The target is the DUF222 domain-containing protein from Mycolicibacterium fluoranthenivorans, or possibly one domain of it.

Target sequence: MGPPSETELAWAIVEHATTHLTFRKRSEICMHIGAGDARLAIEIVLKSYVAAQRVLPGYLAAGAHAWIACYSGNVDEPRIRRLIHDATSTPATSEEH

Starting binder sequence: NLPPLDYDNITLEDLKVPFTKEDIEAFKEKFKDVPSDGGPPLTEEQEREILRFLGDIIAAKRAA

Co-folded model of the target and the binder:
């Protein structure tokens, strides 16, 4: 088939994220997907990777980049693209003086 | 065809139902005192309460 749909990406990311999300948080995210807010769900899970200092695996990172490219021209695209970058980057060490 | 809903083991596949924004707001209000980030692990009672809440909604939507 073609690149993952927004909903397919959301489910794939949340499935991977279960190792660092509490059951309460994961449940809330899944409800967002089922309510048709898969973009919001993706954003929440990506933020959880950054907060947990975890990195998306390459196959999910590739899917996220392919997905956000479909949002070219959307006012939120630069913010979400930066979030994807932060969730796919090794956590930075503290700055030295 | 559809396997019966197991309230003790709600899977990601079980959660693929048409939740509403009202369902989400009710969930957030009912469980506002349950830690979602950086807090202690959920107790068995907290988890059971969440499973009951989700299961009731899923079952109702399957019946519709």
């Amino acid at each position: 088939m073609g690149p993952p749909s927004e909903t397919e990406l959301a489910w794939a990311i949340v499935e991977h994220a279960t190792t660092h999300l509490t059951f309460r948080k994961r449940s809330e995210i899944c409800m967002h997907i089922g309510a048709g807010d898969a973009r919001l769900a993706i954003e929440i899970v990506l933020k959880s990777y950054v907060a947990a200092q975890r990195v998306l695996p390459g196959y999910l990172a590739a899917g996220a980049h392919a997905w956000i490219a479909c949002y070219s021209g959307n006012v939120d695209e630069p913010r979400i693209r930066r979030l994807i970058h932060d969730a796919t980057s090794t956590p930075a060490t503290s700055e030295e003086h | 065809n559809l396997p019966p809903l197991d309230y003790d083991n709600i899977t990601l596949e079980d959660l693929k139902v048409p939740f509403t924004k009202e369902d989400i707001e009710a969930f957030k209000e009912k469980f506002k005192d349950v830690p979602s980030d950086g807090g202690p692990p959920l107790t068995e009672e907290q988890e059971r309460e969440i499973l009951r809440f989700l299961g009731d909604i899923i079952a109702a939507k399957r019946a519709a």

Every structure and outcome here was predicted by computation, and none was measured.

## Variant 1

I'd call p.Phe19Asp/p.Phe27Tyr a heavy loser for predicted binding against the parent, our starting binder. The binder's loop residue Phe19 had rested on target Met31 and Gly34, making a backbone hydrogen bond to the latter. Aspartate lost that hold, and the pose shifted. Tyr27, in the first helix, kept most of its packing, so I suspected the charge at 19.

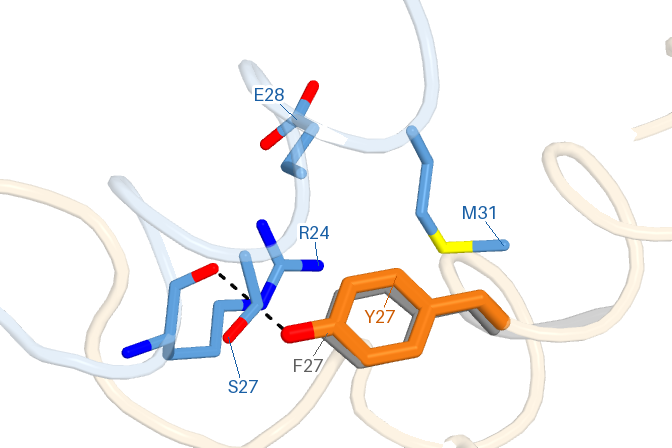
p.Phe27Tyr beside target Arg24, Ser27, Glu28 and Met31, with the old side chain gray, the new one orange and target residues blue. In every panel, a dashed line is a polar contact in that particular model; the text follows the consensus of the predictions, so the two can differ.

## Variant 2

The predicted outcome of p.Pro18Gln/p.Lys21His/p.Asp23Phe was a less stable complex. All three binder positions had only grazed the target. His21 gained a hydrogen bond to target Asp37, while binder Leu54 traded target Met31 for Phe23. Nothing there clearly explained the decline.

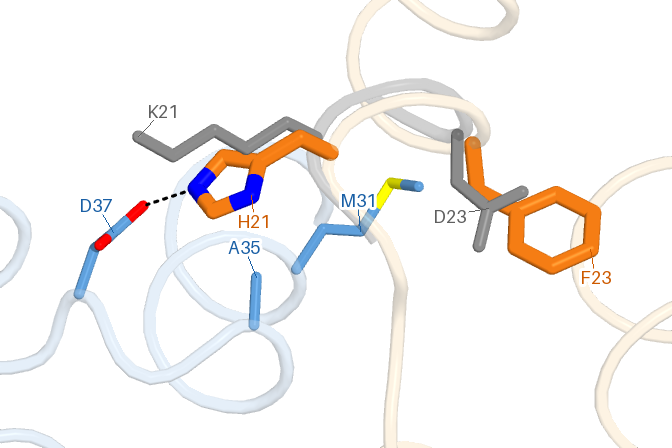
p.Lys21His/p.Asp23Phe with target Met31, Ala35 and Asp37.

## Variant 3

p.Leu15Pro/p.Phe27Val probably impaired binding severely, as no reliable pose emerged. Binder Leu15 had covered target Cys30, and binder Phe27 had spanned target Arg24, Ser27, Glu28 and Met31. Valine may have been too short for that job, or proline may have distorted the loop.

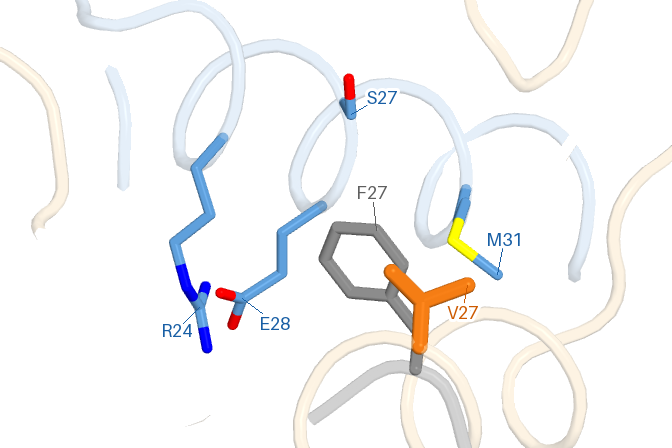
p.Phe27Val laid onto the parent's pose, with target Arg24, Ser27, Glu28 and Met31.

## Variant 4

I'd call p.Leu15Phe/p.Pro18Asn/p.Val34Gln neutral for predicted binding. The binder's larger Phe15 reached beyond target Cys30 to Trp11 and Met31, but binder Lys16 let go of that tryptophan. Binder Gln34 still lay against target Arg24, without valine's backbone hydrogen bond. Perhaps gains and losses cancelled.

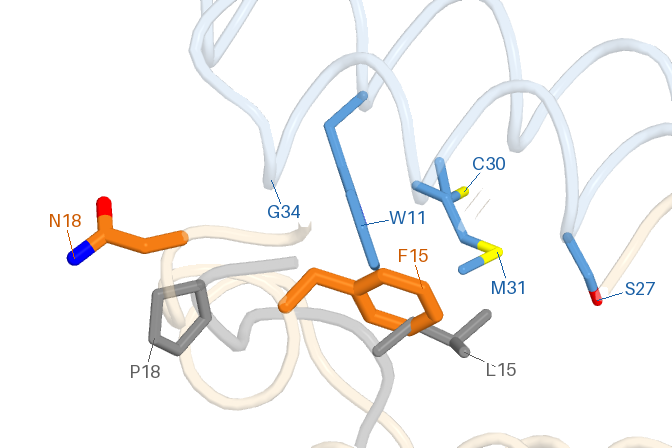
p.Leu15Phe/p.Pro18Asn with target Trp11, Cys30, Met31 and Gly34.

## Variant 5

With p.Ile24Tyr/p.Asp37Asn/p.Glu47Phe, the modelled complex was destabilized. The binder's new rings merely kept existing partners: target Met31 and His32 for position 24, and target Phe23 for 47. Uncharged Asn37 lost the salt bridge to target Lys25, and binder Phe19 lost its backbone hydrogen bond. Either loss could have mattered.

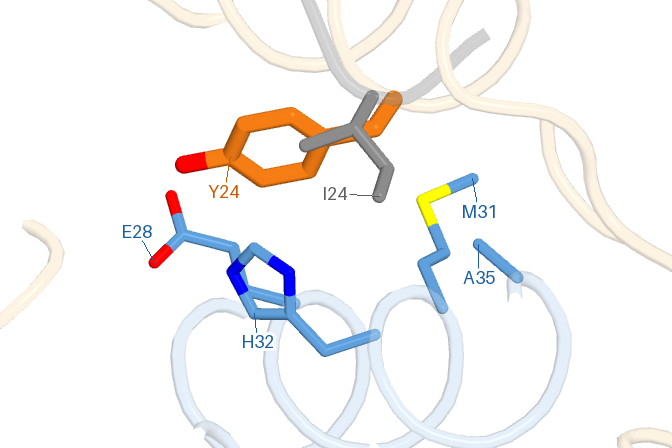
p.Ile24Tyr with target Glu28, Met31, His32 and Ala35.

## Variant 6

p.Leu15Met/p.Asp23Gly/p.Glu47Arg probably made no difference to binding. Binder Met15 sat on target Cys30 as leucine had, and position 23 stayed peripheral. In the binder's second helix, residue 47 leaned on target Phe23 with either charge, suggesting that the contact did not depend on its sign.

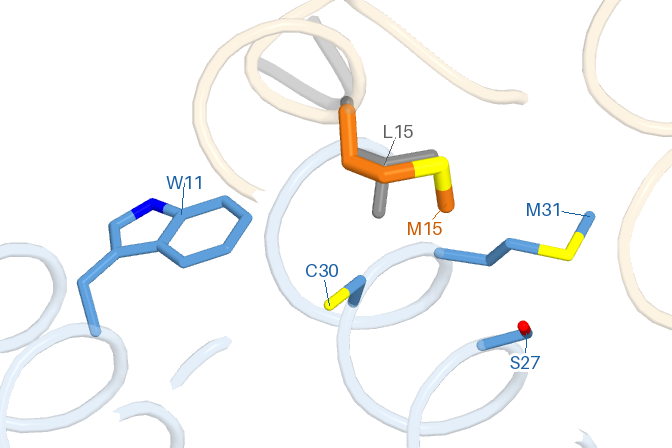
p.Leu15Met with target Trp11, Ser27, Cys30 and Met31.

## Variant 7

I'd call p.Phe19Trp/p.Lys21Tyr a draw for predicted binding. Binder Trp19 preserved both the packing on target Met31 and Gly34 and the backbone hydrogen bond, so another aromatic seemed acceptable there. Binder Tyr21 added a hydrogen bond to target Asp37, with no net reward.

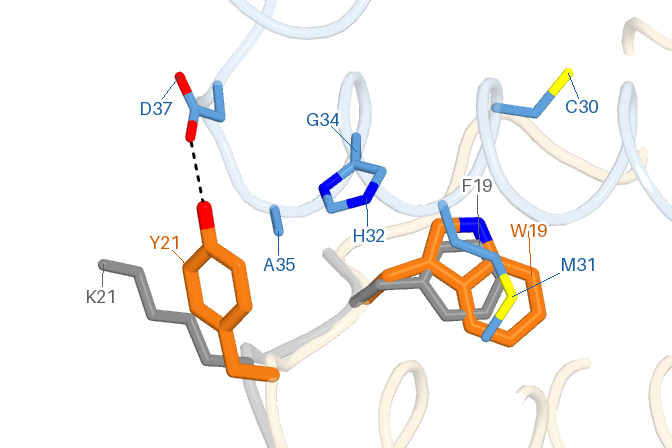
p.Phe19Trp/p.Lys21Tyr with target Met31, Gly34, Ala35 and Asp37.

## Variant 8

The predicted outcome of p.Leu15Met/p.Glu47Val was a more stable complex, and this became the parent. Binder Met15 now reached target Trp11 as well as Cys30. Val47 kept the contact with target Phe23, plausibly suiting that ring better than a charged side chain. Met15 had also appeared in neutral variant 6, which pointed toward valine, although that variant differed at position 23 too.

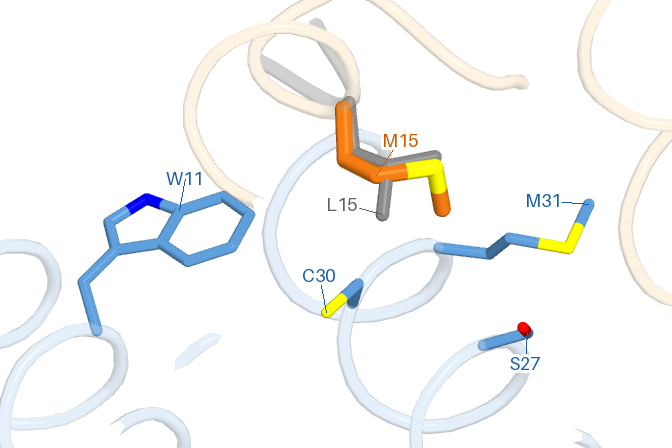
p.Leu15Met with target Trp11, Ser27, Cys30 and Met31.

## Variant 9

p.Met15Lys/p.Phe19Gly/p.Phe31Asn probably weakened binding drastically, and the binder could not be placed with confidence. Its Met15 and Phe19 had covered the largely nonpolar target surface from Trp11 to Gly34, while its Phe31 had offered a backbone hydrogen bond to target Arg24. Removing three hydrophobic side chains at once may have harmed the fold as well as the interface.

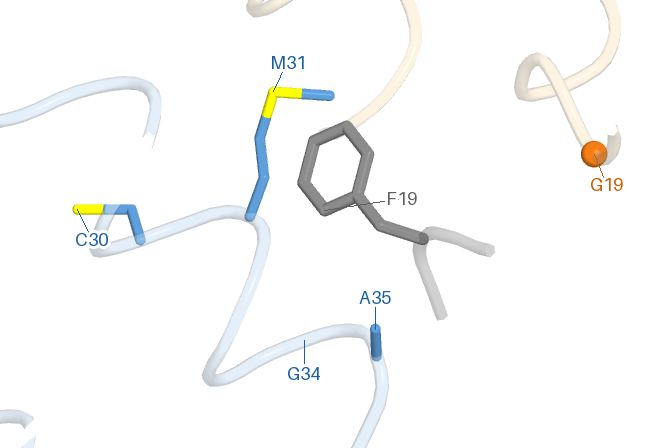
p.Phe19Gly laid onto the parent's pose, with target Cys30, Met31, Gly34 and Ala35.

## Variant 10

I'd call p.Met15Glu/p.Asp37Glu a major loser for predicted binding. Binder Glu15 abandoned target Trp11 and Cys30, nearby Leu12 shed several contacts, and the pose moved. Binder Glu37 only brushed target Lys25, losing the salt bridge. A carboxylate at 15 was likely a poor match for that nonpolar patch.

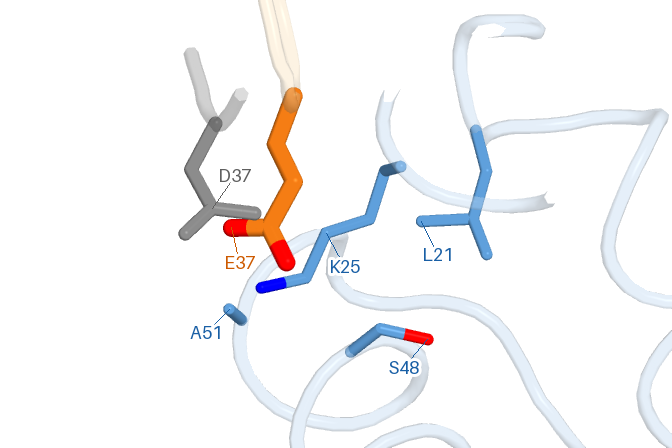
p.Asp37Glu with target Leu21, Lys25, Ser48 and Ala51.

## Variant 11

For p.Ser36Asp/p.Pro40Thr/p.Leu51Gln, the computed outcome was a stabilized complex, and all three mutations were carried into the new parent. Binder Ser36 had made a backbone hydrogen bond to target Thr22. Asp36 instead formed a salt bridge with target Arg24 and lay against Lys25, despite the like charge of target Glu28 nearby. Binder Asp37 gave up its own bridge.

Binder Thr40 just reached target Thr22, and Gln51 stayed on target Phe23, joined there by binder Leu42 and Leu54. Binder Ile10 gained a backbone hydrogen bond to target Arg26. The new charge pair was an appealing explanation, but no mutation was tested alone.

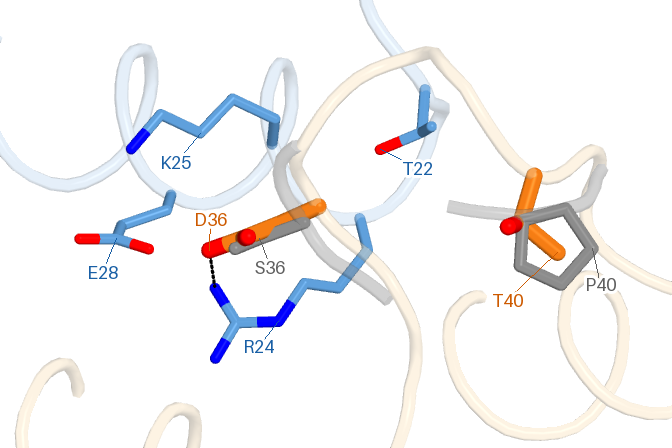
p.Ser36Asp/p.Pro40Thr with target Thr22, Arg24, Lys25 and Glu28.

## Variant 12

p.Lys28Arg/p.Asp37Glu probably left binding unchanged. Binder Arg28 kept lysine's salt bridge to target Glu28, so either positive side chain seemed to serve. Binder position 37, by now without a steady partner, merely skimmed target Thr22 as glutamate.

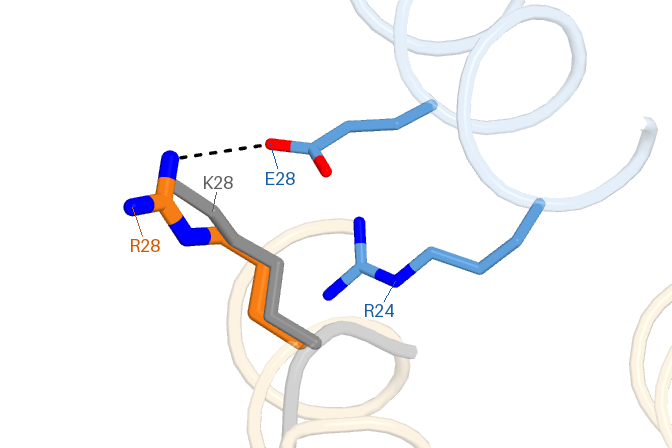
p.Lys28Arg with target Arg24 and Glu28.

## Variant 13

I'd call p.Pro18Leu/p.Val34Leu/p.Leu42Phe a loser for predicted binding. Binder Leu18 remained marginal, and Leu34 exchanged packing on target Arg24 for a backbone hydrogen bond. Binder Phe42 kept target Thr22 and Arg24 but lost Phe23. The bulkier loop residues may have fitted this corner less snugly.

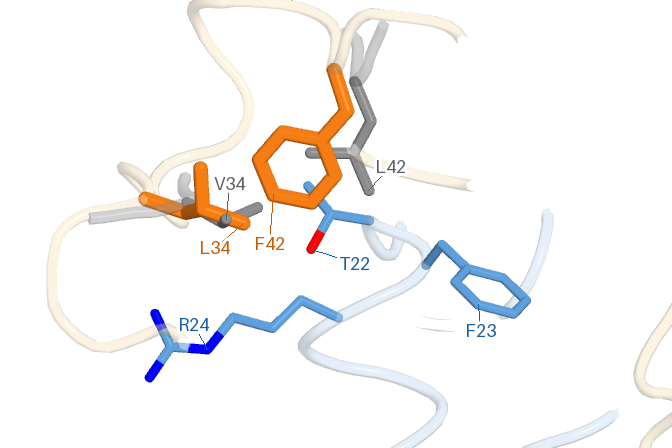
p.Val34Leu/p.Leu42Phe with target Thr22, Phe23 and Arg24.

## Variant 14

The predicted outcome of p.Leu12Val/p.Ile24His/p.Asp36Lys was a weaker complex, in a different pose. The binder's shorter Val12 kept target Trp11 but lost Glu15 and Arg26, and binder His24 left target Met31 and His32. Binder Lys36 paired with target Asp37, perhaps repelled from its old site by target Arg24 and Lys25.

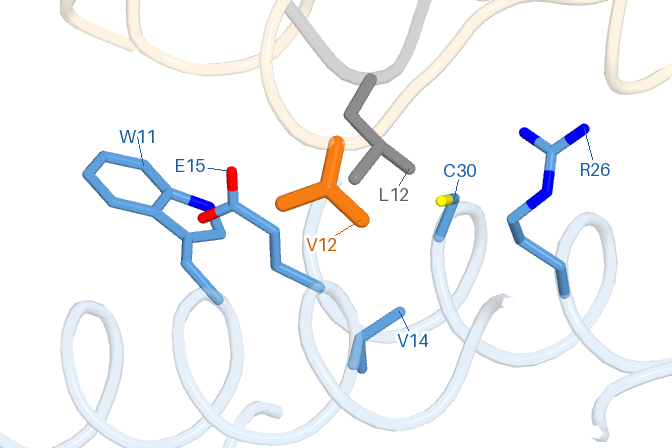
p.Leu12Val with target Trp11, Val14, Glu15, Arg26 and Cys30.

## Variant 15

p.Lys16Thr/p.Thr20Ile/p.Gln51Met probably impaired binding. Binder Thr16 still touched target Trp11, Met51 still touched target Phe23, and Ile20 lost only a faint contact with target Ala35. The cost may have been indirect, since binder Ile10 and Leu12 both released target Arg26, and binder Asp36 stopped packing against target Arg24.

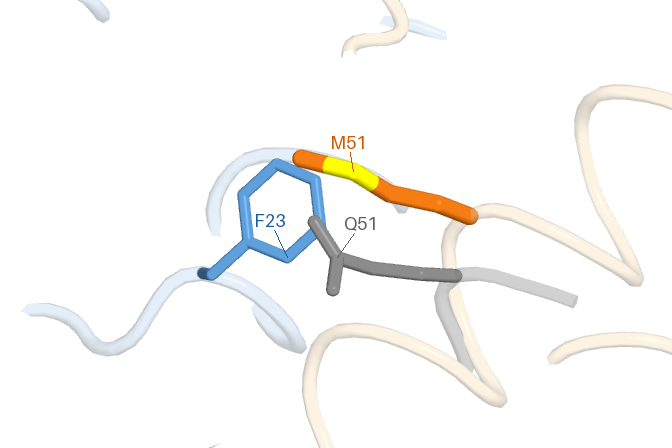
p.Gln51Met with target Phe23.

## Variant 16

I'd call p.Phe19Leu/p.Asp23Glu/p.Lys28Glu a loser for expected binding. Binder Leu19 retained phenylalanine's contacts and added target Ala35, while position 23 stayed at the edge. At binder position 28, however, a salt bridge with target Glu28 became a meeting of negative charges, my leading suspect.

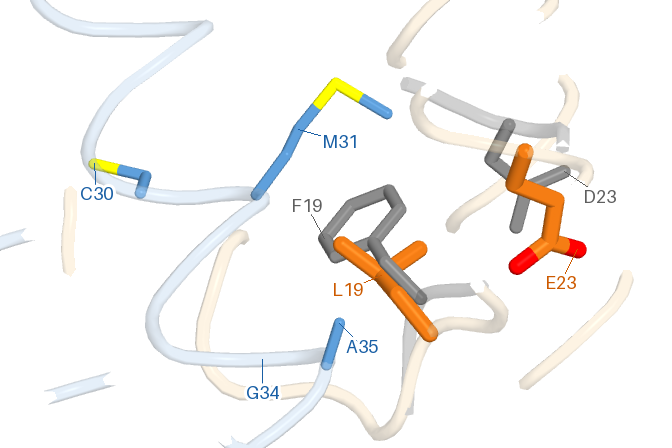
p.Phe19Leu/p.Asp23Glu with target Cys30, Met31, Gly34 and Ala35.

## Variant 17

With p.Asp36Ser/p.Val47Glu/p.Gln51Leu, which restored three starting residues, the modelled complex lost stability. Binder Ser36 could not keep the salt bridge to target Arg24. Binder Glu47 nearly lost touch with target Phe23, while Leu51 stayed on it. This supported the three replaced residues as a group, without separating their contributions.

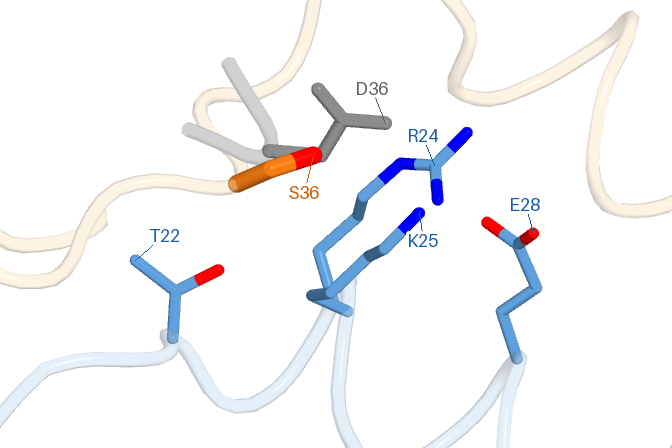
p.Asp36Ser with target Thr22, Arg24, Lys25 and Glu28.

## What the predictions favored

The best design was variant 11, carrying p.Leu15Met/p.Ser36Asp/p.Pro40Thr/p.Glu47Val/p.Leu51Gln. Its predicted binding was far better than the starting binder's, and its interface was modelled with confidence.

Final binder sequence: NLPPLDYDNITLEDMKVPFTKEDIEAFKEKFKDVPDDGGTPLTEEQVREIQRFLGDIIAAKRAA

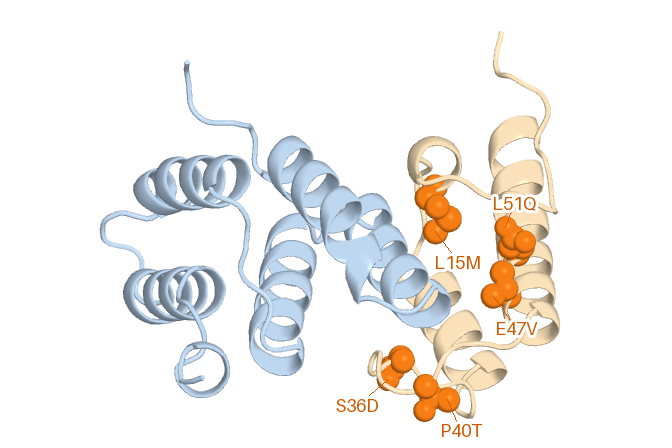
The whole final complex, with the target pale blue, the binder pale orange and side chains that differ from the start as orange spheres.

Because mutations always came in groups, preferences at single positions remained inferences. The predictions favored hydrophobic cover over target Trp11, Cys30, Met31 and Gly34. The binder supplied it with Leu12, methionine or a similar nonpolar residue at 15, an aromatic at 19, Ile24 and Phe27. Around target Phe23, they favored binder Leu42, Val47, Ile50 and Leu54, with polar Gln51 alongside.

They also favored complementary charges: aspartate at binder position 36 for target Arg24, and lysine or arginine at binder position 28 for target Glu28. New hydrogen bonds from binder position 21 brought no evident benefit. The binder changes to avoid, on these predictions, were charge or proline at 15, aspartate or glycine at 19, a small side chain at 27, extra bulk at 42, and charge reversal at 28 or 36.